# Side-chain changes in a minibinder against a Bordetella SCP2 domain-containing protein

A binder at this site must cover exposed methionine and leucine side chains while accommodating the arginines and lysines among them. The target, an SCP2 domain-containing protein from Bordetella, presents this mixed surface mostly on helices. All structures and binding outcomes described here come from computation, and none is an experimental measurement.

Target sequence: MPCRVVPNTPAIFCHGKRAMFFEDIERIRSALQRSGRKYLTPRLEAVLGTVYQLKRGEESVYLCVEPSMAVRKHAHRPHCTIELGAPDWDTVLSGERSIMSKVLAGKCGFLKHERRYIMHFSMLLQAVLLEEKQ

Starting minibinder: SKAALKADAAAILAKIIKFVDDFHEYMKKSLQKIIRMRKEAKEAGGDPEKVKATEEYQKEKFAEFDKAMEKLEEMLEELDKALEKVAKA

A model of the two together, with the target as the first chain:
């Protein structure tokens, strides 16, 4: 059974199914666009325009948090990189665990100056995911 | 001793993990209530008093979240110092 989607992005060709980290992050971007403004505080507004590189294995997706709310396959200089394995991304994107929980469990490497960006994104993402689930 | 310094760092990390887990649950419960308050205000036709109450409650809770994030940063700095001592021993 042939894979029905073959985009210009790096993708694993497979029979019938396809792992698409980009699609997962685009769903998050769409949810952030719908609901994210409700959860901005003065502290969180300080990271507007921040570009996050989100990595799962060899897949990288770049998300720019307000004002553009864009998802891109490439960006030259992300402000913060968050790398997790697939199982950890699954629990974060389901809303079961926070990104901060994964960082403290040693599941994600980061630089000291990235910690504030990770905390802020973790909070925004959790709030938006909770609202999407009701 | 190096062993004592490692024990100190581990104790700090354990406190941070508990703080993050507690904060996550508190944030979840707080957000659930905010979502309910927004829904109730919408069902009341956007009643200005209910909308205002929701905004004030959210401002209060988000101020608490900002304080918690600041506290977490302080604890992470304490951990960094403890780990630096281990590395130098």
């Amino acid at each position: 059974m042939p894979c029905r989607v073959v985009p210009n992005t790096p993708a694993i060709f497979c029979h019938g199914k396809r792992a698409m980290f980009f699609e997962d992050i685009e769903r998050i971007r769409s949810a952030l666009q719908r609901s994210g403004r409700k959860y901005l505080t003065p502290r969180l507004e300080a990271v507007l325009g921040t570009v996050y590189q989100l990595k799962r294995g060899e897949e990288s997706v770049y998300l720019c948090v307000e004002p553009s709310m864009a998802v891109r396959k490439h960006a030259h200089r992300p402000h913060c990189t968050i790398e997790l394995g697939a199982p950890d991304w699954d629990t974060v994107l389901s809303g079961e665990r926070s990104i901060m929980s994964k960082v403290l469990a040693g599941k994600c490497g980061f630089l000291k100056h990235e910690r504030r960006y990770i905390m802020h994104f973790s909070m925004l993402l959790q709030a938006v995911l909770l609202e999407e689930k009701q | 001793s190096k062993a004592a310094l490692k024990a100190d760092a581990a104790a700090i990390l354990a406190k941070i993990i508990k703080f993050v887990d507690d904060f996550h649950e508190y944030m979840k419960k707080s957000l659930q209530k905010i979502i309910r308050m927004r829904k109730e205000a919408k069902e009341a036709g956007g009643d200005p008093e209910k909308v205002k109450a929701t905004e004030e409650y959210q401002k209060e809770k988000f101020a608490e979240f900002d304080k918690a994030m600041e506290k977490l940063e302080e604890m992470l700095e304490e951990l960094d110092k403890a780990l630096e001592k281990v590395a130098k021993a």

The 89-residue binder meets the target with two helices. Each mutant is made from, and compared with, the best design so far, called the reference. Every change is in the binder, and target residues are identified as such.

1. Changing alanine 63 to proline in helix 2 gives a predicted gain. Neither residue holds a steady target contact. Binder Asp66 gains a hydrogen bond to the backbone of target Arg43, while binder Gln58 loses one to that of target Lys38. Proline may act indirectly by adjusting the helix, and it is carried forward.

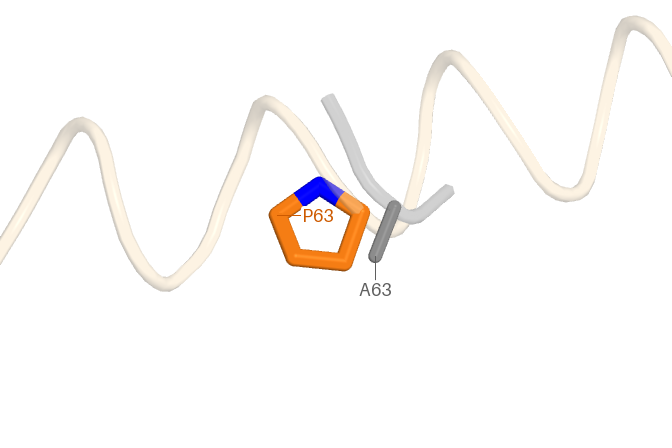
Alanine 63 (gray) to proline (orange), with no target residue, elsewhere blue, near enough to draw. Dashes in these pictures mark polar contacts in a single prediction; the discussion ignores those that don't recur across predictions.

2. With arginine 38 to valine in helix 1, the mutant is predicted to bind far worse. Arginine lies against target Lys38 and Tyr39, hydrogen bonding to the former's backbone and to the tyrosine. The short, branched valine keeps none of this and is also a poorer helix former, so lost contacts may not be the whole cause.

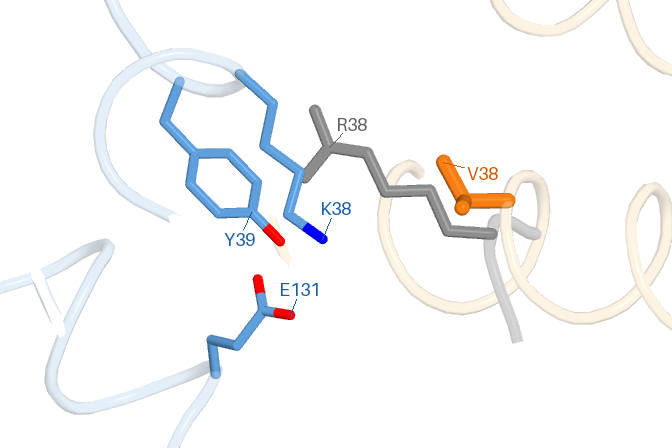
Arginine 38 to valine, with target Lys38, Tyr39 and Glu131.

3. Glutamate 84 to arginine, late in helix 2, leaves predicted binding about the same. Glutamate only grazes target Lys112 here, and arginine puts a like charge near it at no evident cost. Glutamate stays.

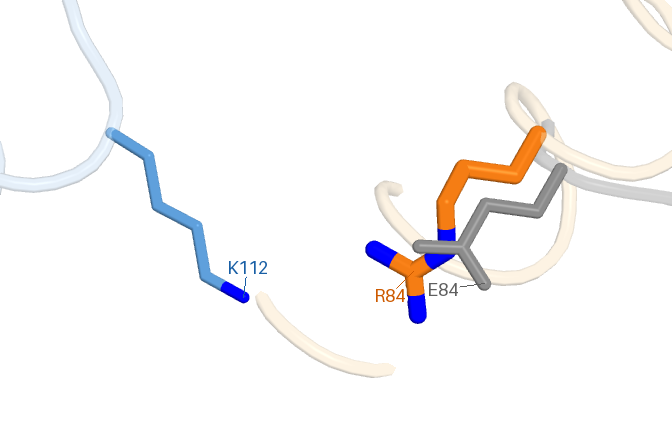
Glutamate 84 to arginine, beside target Lys112.

4. Glutamate 70 to isoleucine in helix 2 is neutral in silico and is not kept. Both side chains rest against target Arg43, suggesting that this contact does not need a negative charge.

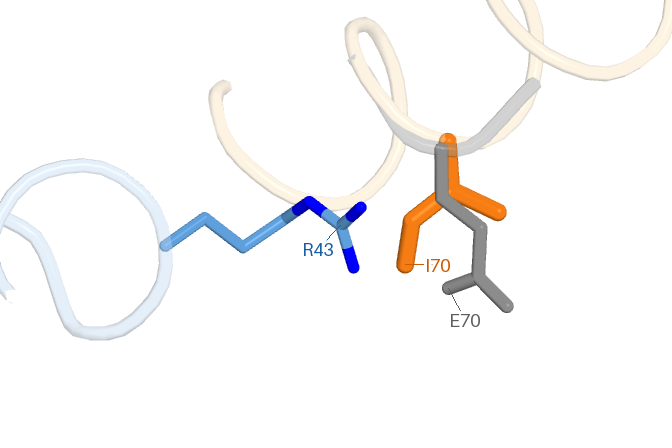
Glutamate 70 to isoleucine, beside target Arg43.

5. The mutant combining methionine 27 to isoleucine and phenylalanine 62 to methionine is a poorer predicted binder. In helix 1, isoleucine scarcely reaches target Met123 and Gln126, which methionine covers. In helix 2, position 62 keeps target Tyr39 but loses Lys38 and Thr41. Packing thins at both positions, so neither change can be singled out.

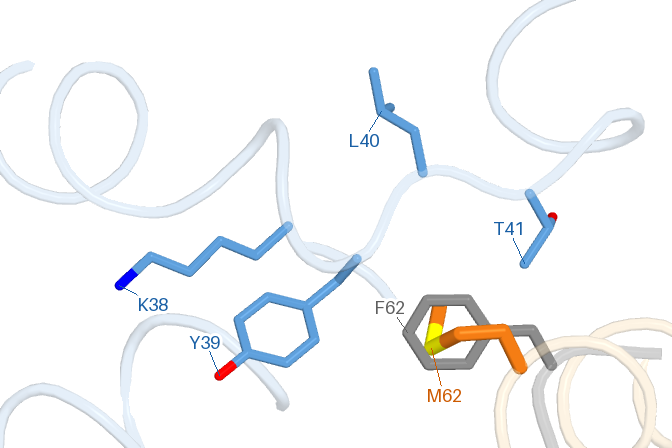
Phenylalanine 62 to methionine, with target Lys38, Tyr39, Leu40 and Thr41.

6. Aspartate 66 to proline in helix 2 brings a predicted loss. Aspartate hydrogen bonds to target Thr41 and the backbone of target Arg43, whereas proline merely sits against Thr41. Losing these bonds is a likely cause, and a second proline may also strain the helix.

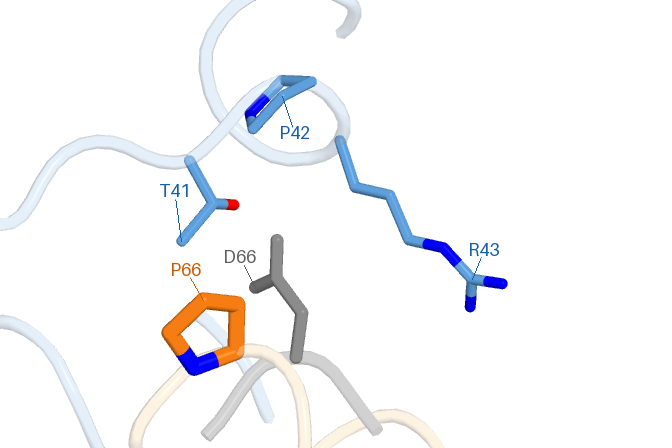
Aspartate 66 to proline, with target Thr41, Pro42 and Arg43.

7. Histidine 24 to phenylalanine with arginine 38 to tyrosine, both in helix 1, is far inferior by the score. In the reference, histidine contacts target Ser98 and Gln126, and arginine engages target Lys38 and Tyr39. The mutant cannot be placed reliably on the target, so its contacts offer no explanation.

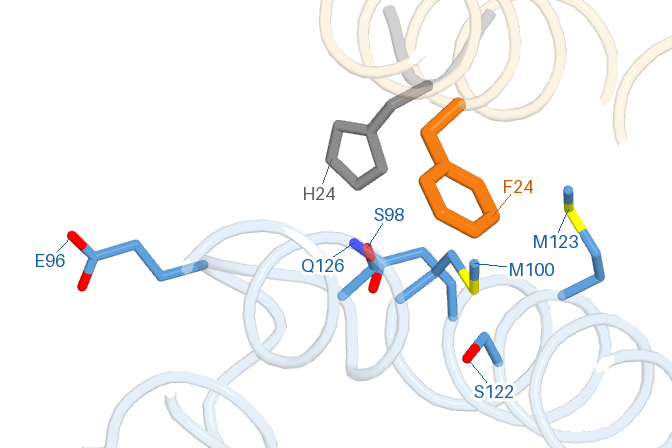
Histidine 24 to phenylalanine, with target residues including Ser98, Met100 and Gln126.

8. Together, isoleucine 16 to threonine and isoleucine 17 to leucine make a better predicted binder. Threonine preserves the contact with target Leu104, while leucine settles against target Ser101 and Leu104, where isoleucine hardly reaches. Nearby in helix 1, binder Leu13 and Val20 also gain contacts. Closer packing may explain the result, though the two changes are not separated. Both enter the reference.

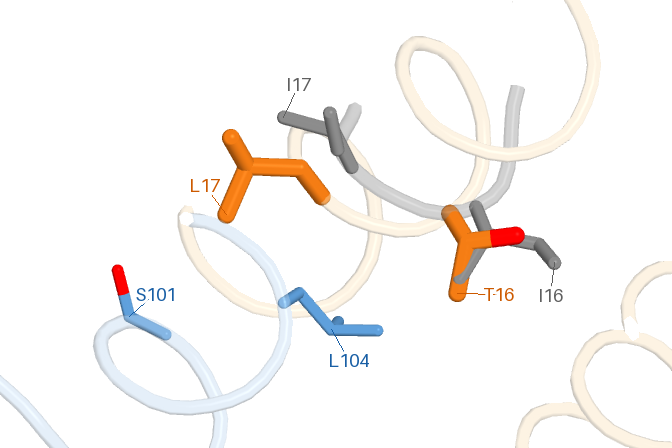
Isoleucine 16 to threonine and isoleucine 17 to leucine, with target Ser101 and Leu104.

9. Leucine 17 to phenylalanine with methionine 69 to lysine produces a large predicted loss. Position 17 exchanges target Ser101 for Ala105. In helix 2, methionine lies among target Arg43, Leu44, Met119 and Met123; lysine loses Leu44 and brings positive charge close to Arg43, whose salt bridge with binder Glu73 disappears. Repulsion is plausible, but the bulkier phenylalanine may contribute.

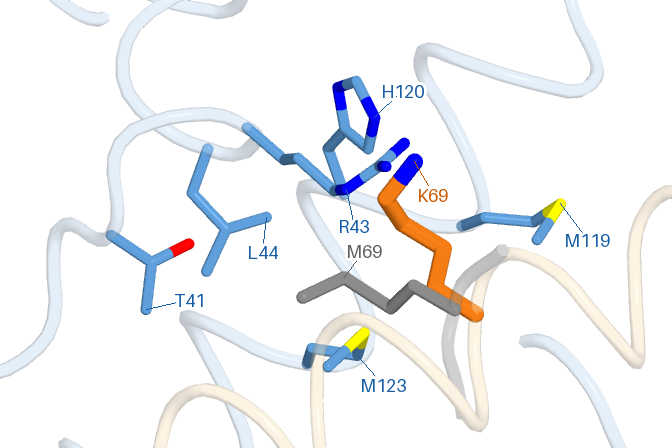
Methionine 69 to lysine, with target residues including Arg43, Leu44, Met119 and Met123.

10. The methionine 27 to arginine mutant outperforms the reference in silico and replaces it. Arginine retains the packing against target Met123 and adds hydrogen bonds to that residue's backbone and to target Gln126. Its long aliphatic stem appears to stand in for methionine while its tip finds polar partners.

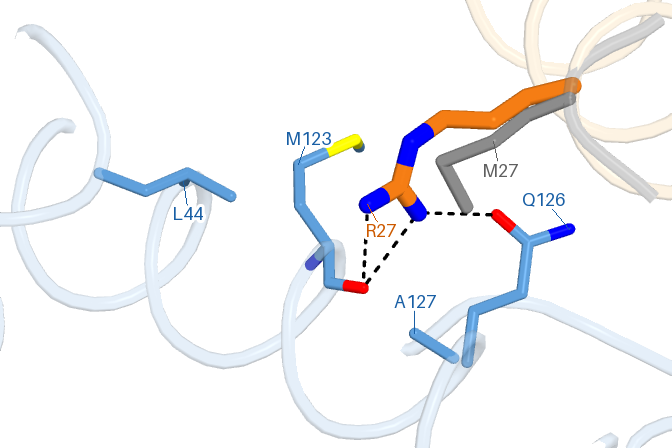
Methionine 27 to arginine, with target Leu44, Met123, Gln126 and Ala127.

11. Shortening glutamate 70 to aspartate makes no appreciable predicted difference. The salt bridge that glutamate now forms with target Arg43 survives, although the packing against it does not. The reference stands.

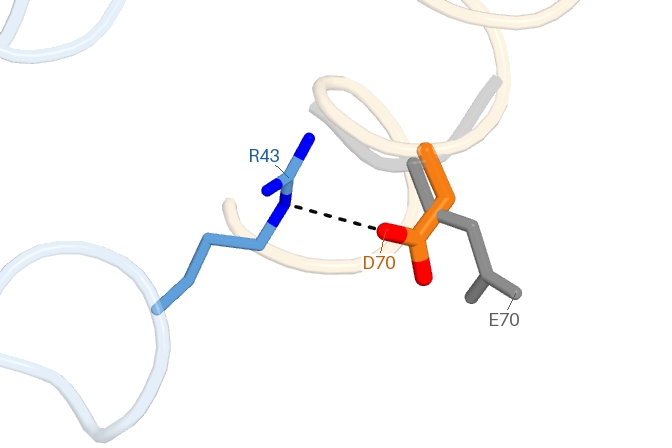
Glutamate 70 to aspartate, beside target Arg43.

12. Glutamine 32 to isoleucine in helix 1 is equivalent by the score and is not adopted. Isoleucine lies against target Leu130, which glutamine only brushes, but the added nonpolar contact brings no evident benefit.

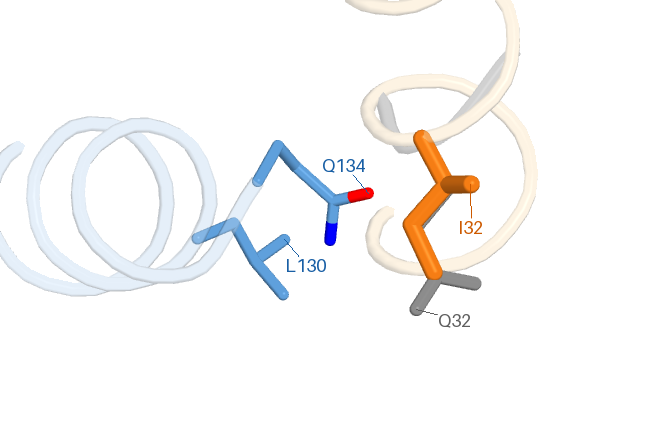
Glutamine 32 to isoleucine, with target Leu130 and Gln134.

13. With lysine 28 to arginine and glutamate 70 to aspartate, the mutant is predicted to bind about equally well. In helix 1, arginine keeps the contact with target Leu130 and adds a hydrogen bond to the backbone of target Gly95. Aspartate maintains the salt bridge to target Arg43. Neither is retained.

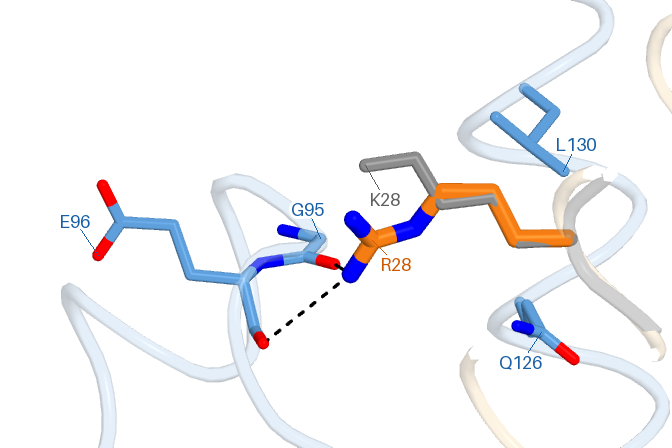
Lysine 28 to arginine, with target Gly95, Glu96, Gln126 and Leu130.

14. Glutamine 32 to valine plus arginine 38 to serine performs much like the reference in silico and is set aside. Position 32 remains marginal, and serine gives up arginine's hydrogen bonds to target Lys38 and Tyr39. Those bonds seem dispensable in this background, so contacts alone do not explain the earlier loss with valine at 38.

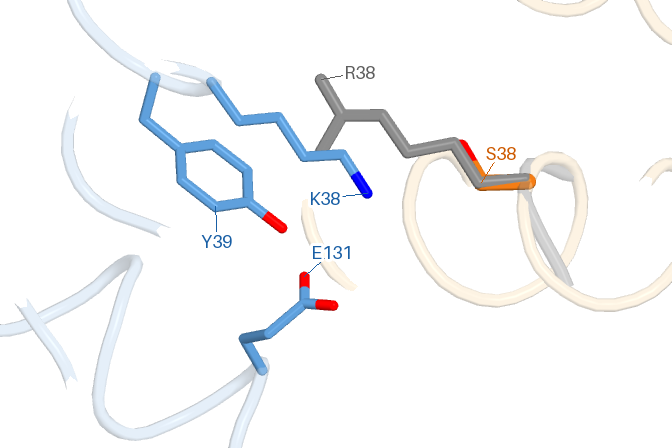
Arginine 38 to serine, with target Lys38, Tyr39 and Glu131.

15. Lysine 28 to leucine yields neither a predicted gain nor a loss. Both residues lean on target Leu130, a contact that probably depends on hydrocarbon rather than charge. Lysine remains.

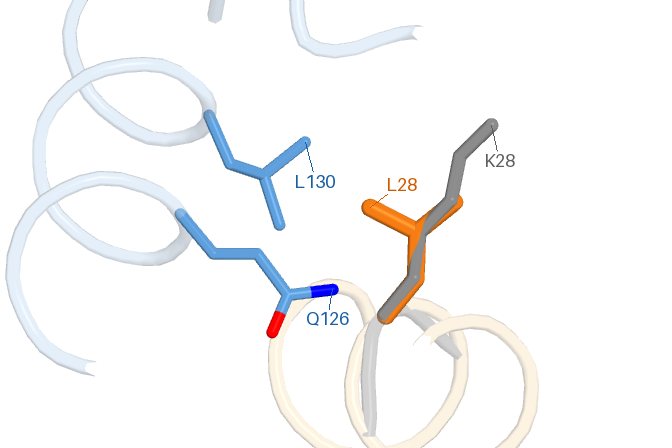
Lysine 28 to leucine, with target Gln126 and Leu130.

16. Phenylalanine 23 to tyrosine with glutamate 73 to arginine underperforms severely in silico. In helix 1, position 23 loses its contact with target Met123. In helix 2, position 73 loses salt bridges to target Arg43 and Arg116 and only skims target Leu104, suggesting a shifted pose. Charge reversal is a likely contributor, though it is not tested alone.

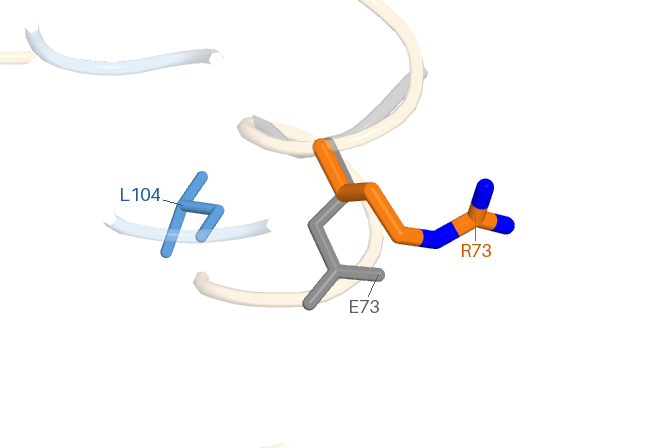
Glutamate 73 to arginine near target Leu104, with the old binder overlaid on the new pose.

17. Changing leucine 17 to histidine gives a comparable predicted binder. Histidine hydrogen bonds to target Ser101 and rests against target Leu104 and Ala105. These bonds may simply offset the cost of shielding a polar ring from water, and leucine is kept.

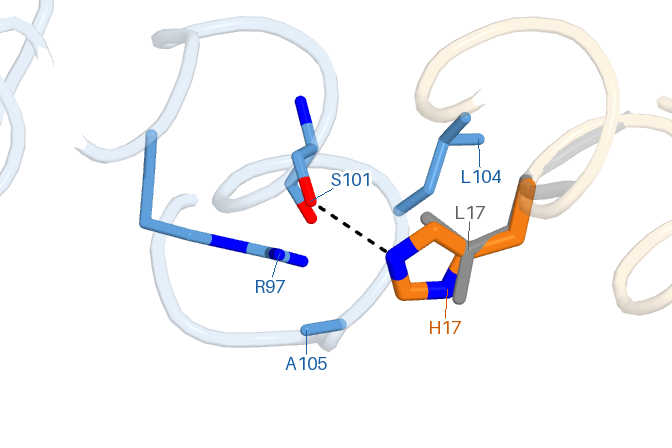
Leucine 17 to histidine, with target Arg97, Ser101, Leu104 and Ala105.

18. Glutamine 32 to methionine with glutamate 73 to aspartate is about level by the score, leaving the reference in place. Methionine, like glutamine, hardly meets target Leu130. Aspartate loses the contact with target Met119 but keeps both salt bridges, consistent with charge mattering more than length.

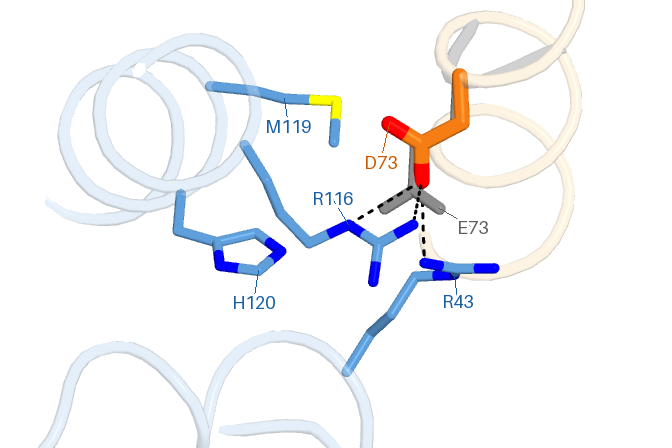
Glutamate 73 to aspartate, with target Arg43, Arg116, Met119 and His120.

19. Leucine 17 to isoleucine with glutamate 70 to glutamine leaves predicted binding essentially unchanged, and neither is adopted. Isoleucine keeps target Leu104 but loses Ser101, while glutamine replaces the salt bridge to target Arg43 with a hydrogen bond. This cautions against crediting leucine alone for the gain in mutant 8.

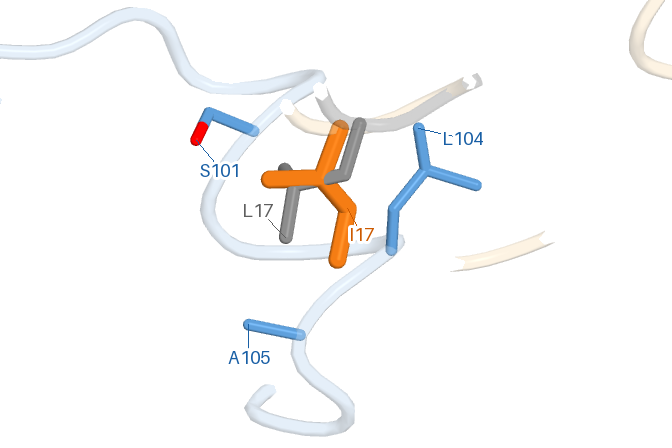
Leucine 17 to isoleucine, with target Ser101, Leu104 and Ala105.

The best design is mutant 10, which is predicted to bind far better than the start. It carries isoleucine 16 to threonine, isoleucine 17 to leucine, methionine 27 to arginine and alanine 63 to proline.

Final sequence: SKAALKADAAAILAKTLKFVDDFHEYRKKSLQKIIRMRKEAKEAGGDPEKVKATEEYQKEKFPEFDKAMEKLEEMLEELDKALEKVAKA

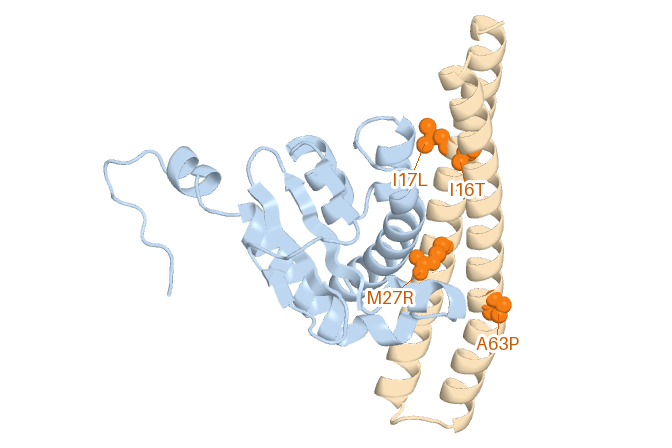
The final complex, with the target pale blue, the binder pale orange and the changed side chains as orange spheres.

The predictions favor nonpolar packing bordered by well-placed polar groups. In helix 1, binder Leu13, Thr16, Leu17 and Val20 cover target Leu104, and binder Leu31 and Ile35 cover target Leu130. Binder Phe23, Arg27 and Met69 surround target Met123, with position 27 favoring a long side chain that both packs and donates hydrogen bonds. In helix 2, the favored design has phenylalanine at 62 against target Tyr39, proline at 63, a hydrogen-bonding aspartate at 66, and an acid at 73 facing target Arg43 and Arg116. Binder positions 28, 32, 70 and 84 tolerate the alternatives tried.

The predictions disfavor valine at binder position 38 and proline at 66. Evidence from paired changes, which is less certain, also argues against positive charge at 69 or 73, reduced packing at 27 and 62, and phenylalanine at 24 combined with tyrosine at 38.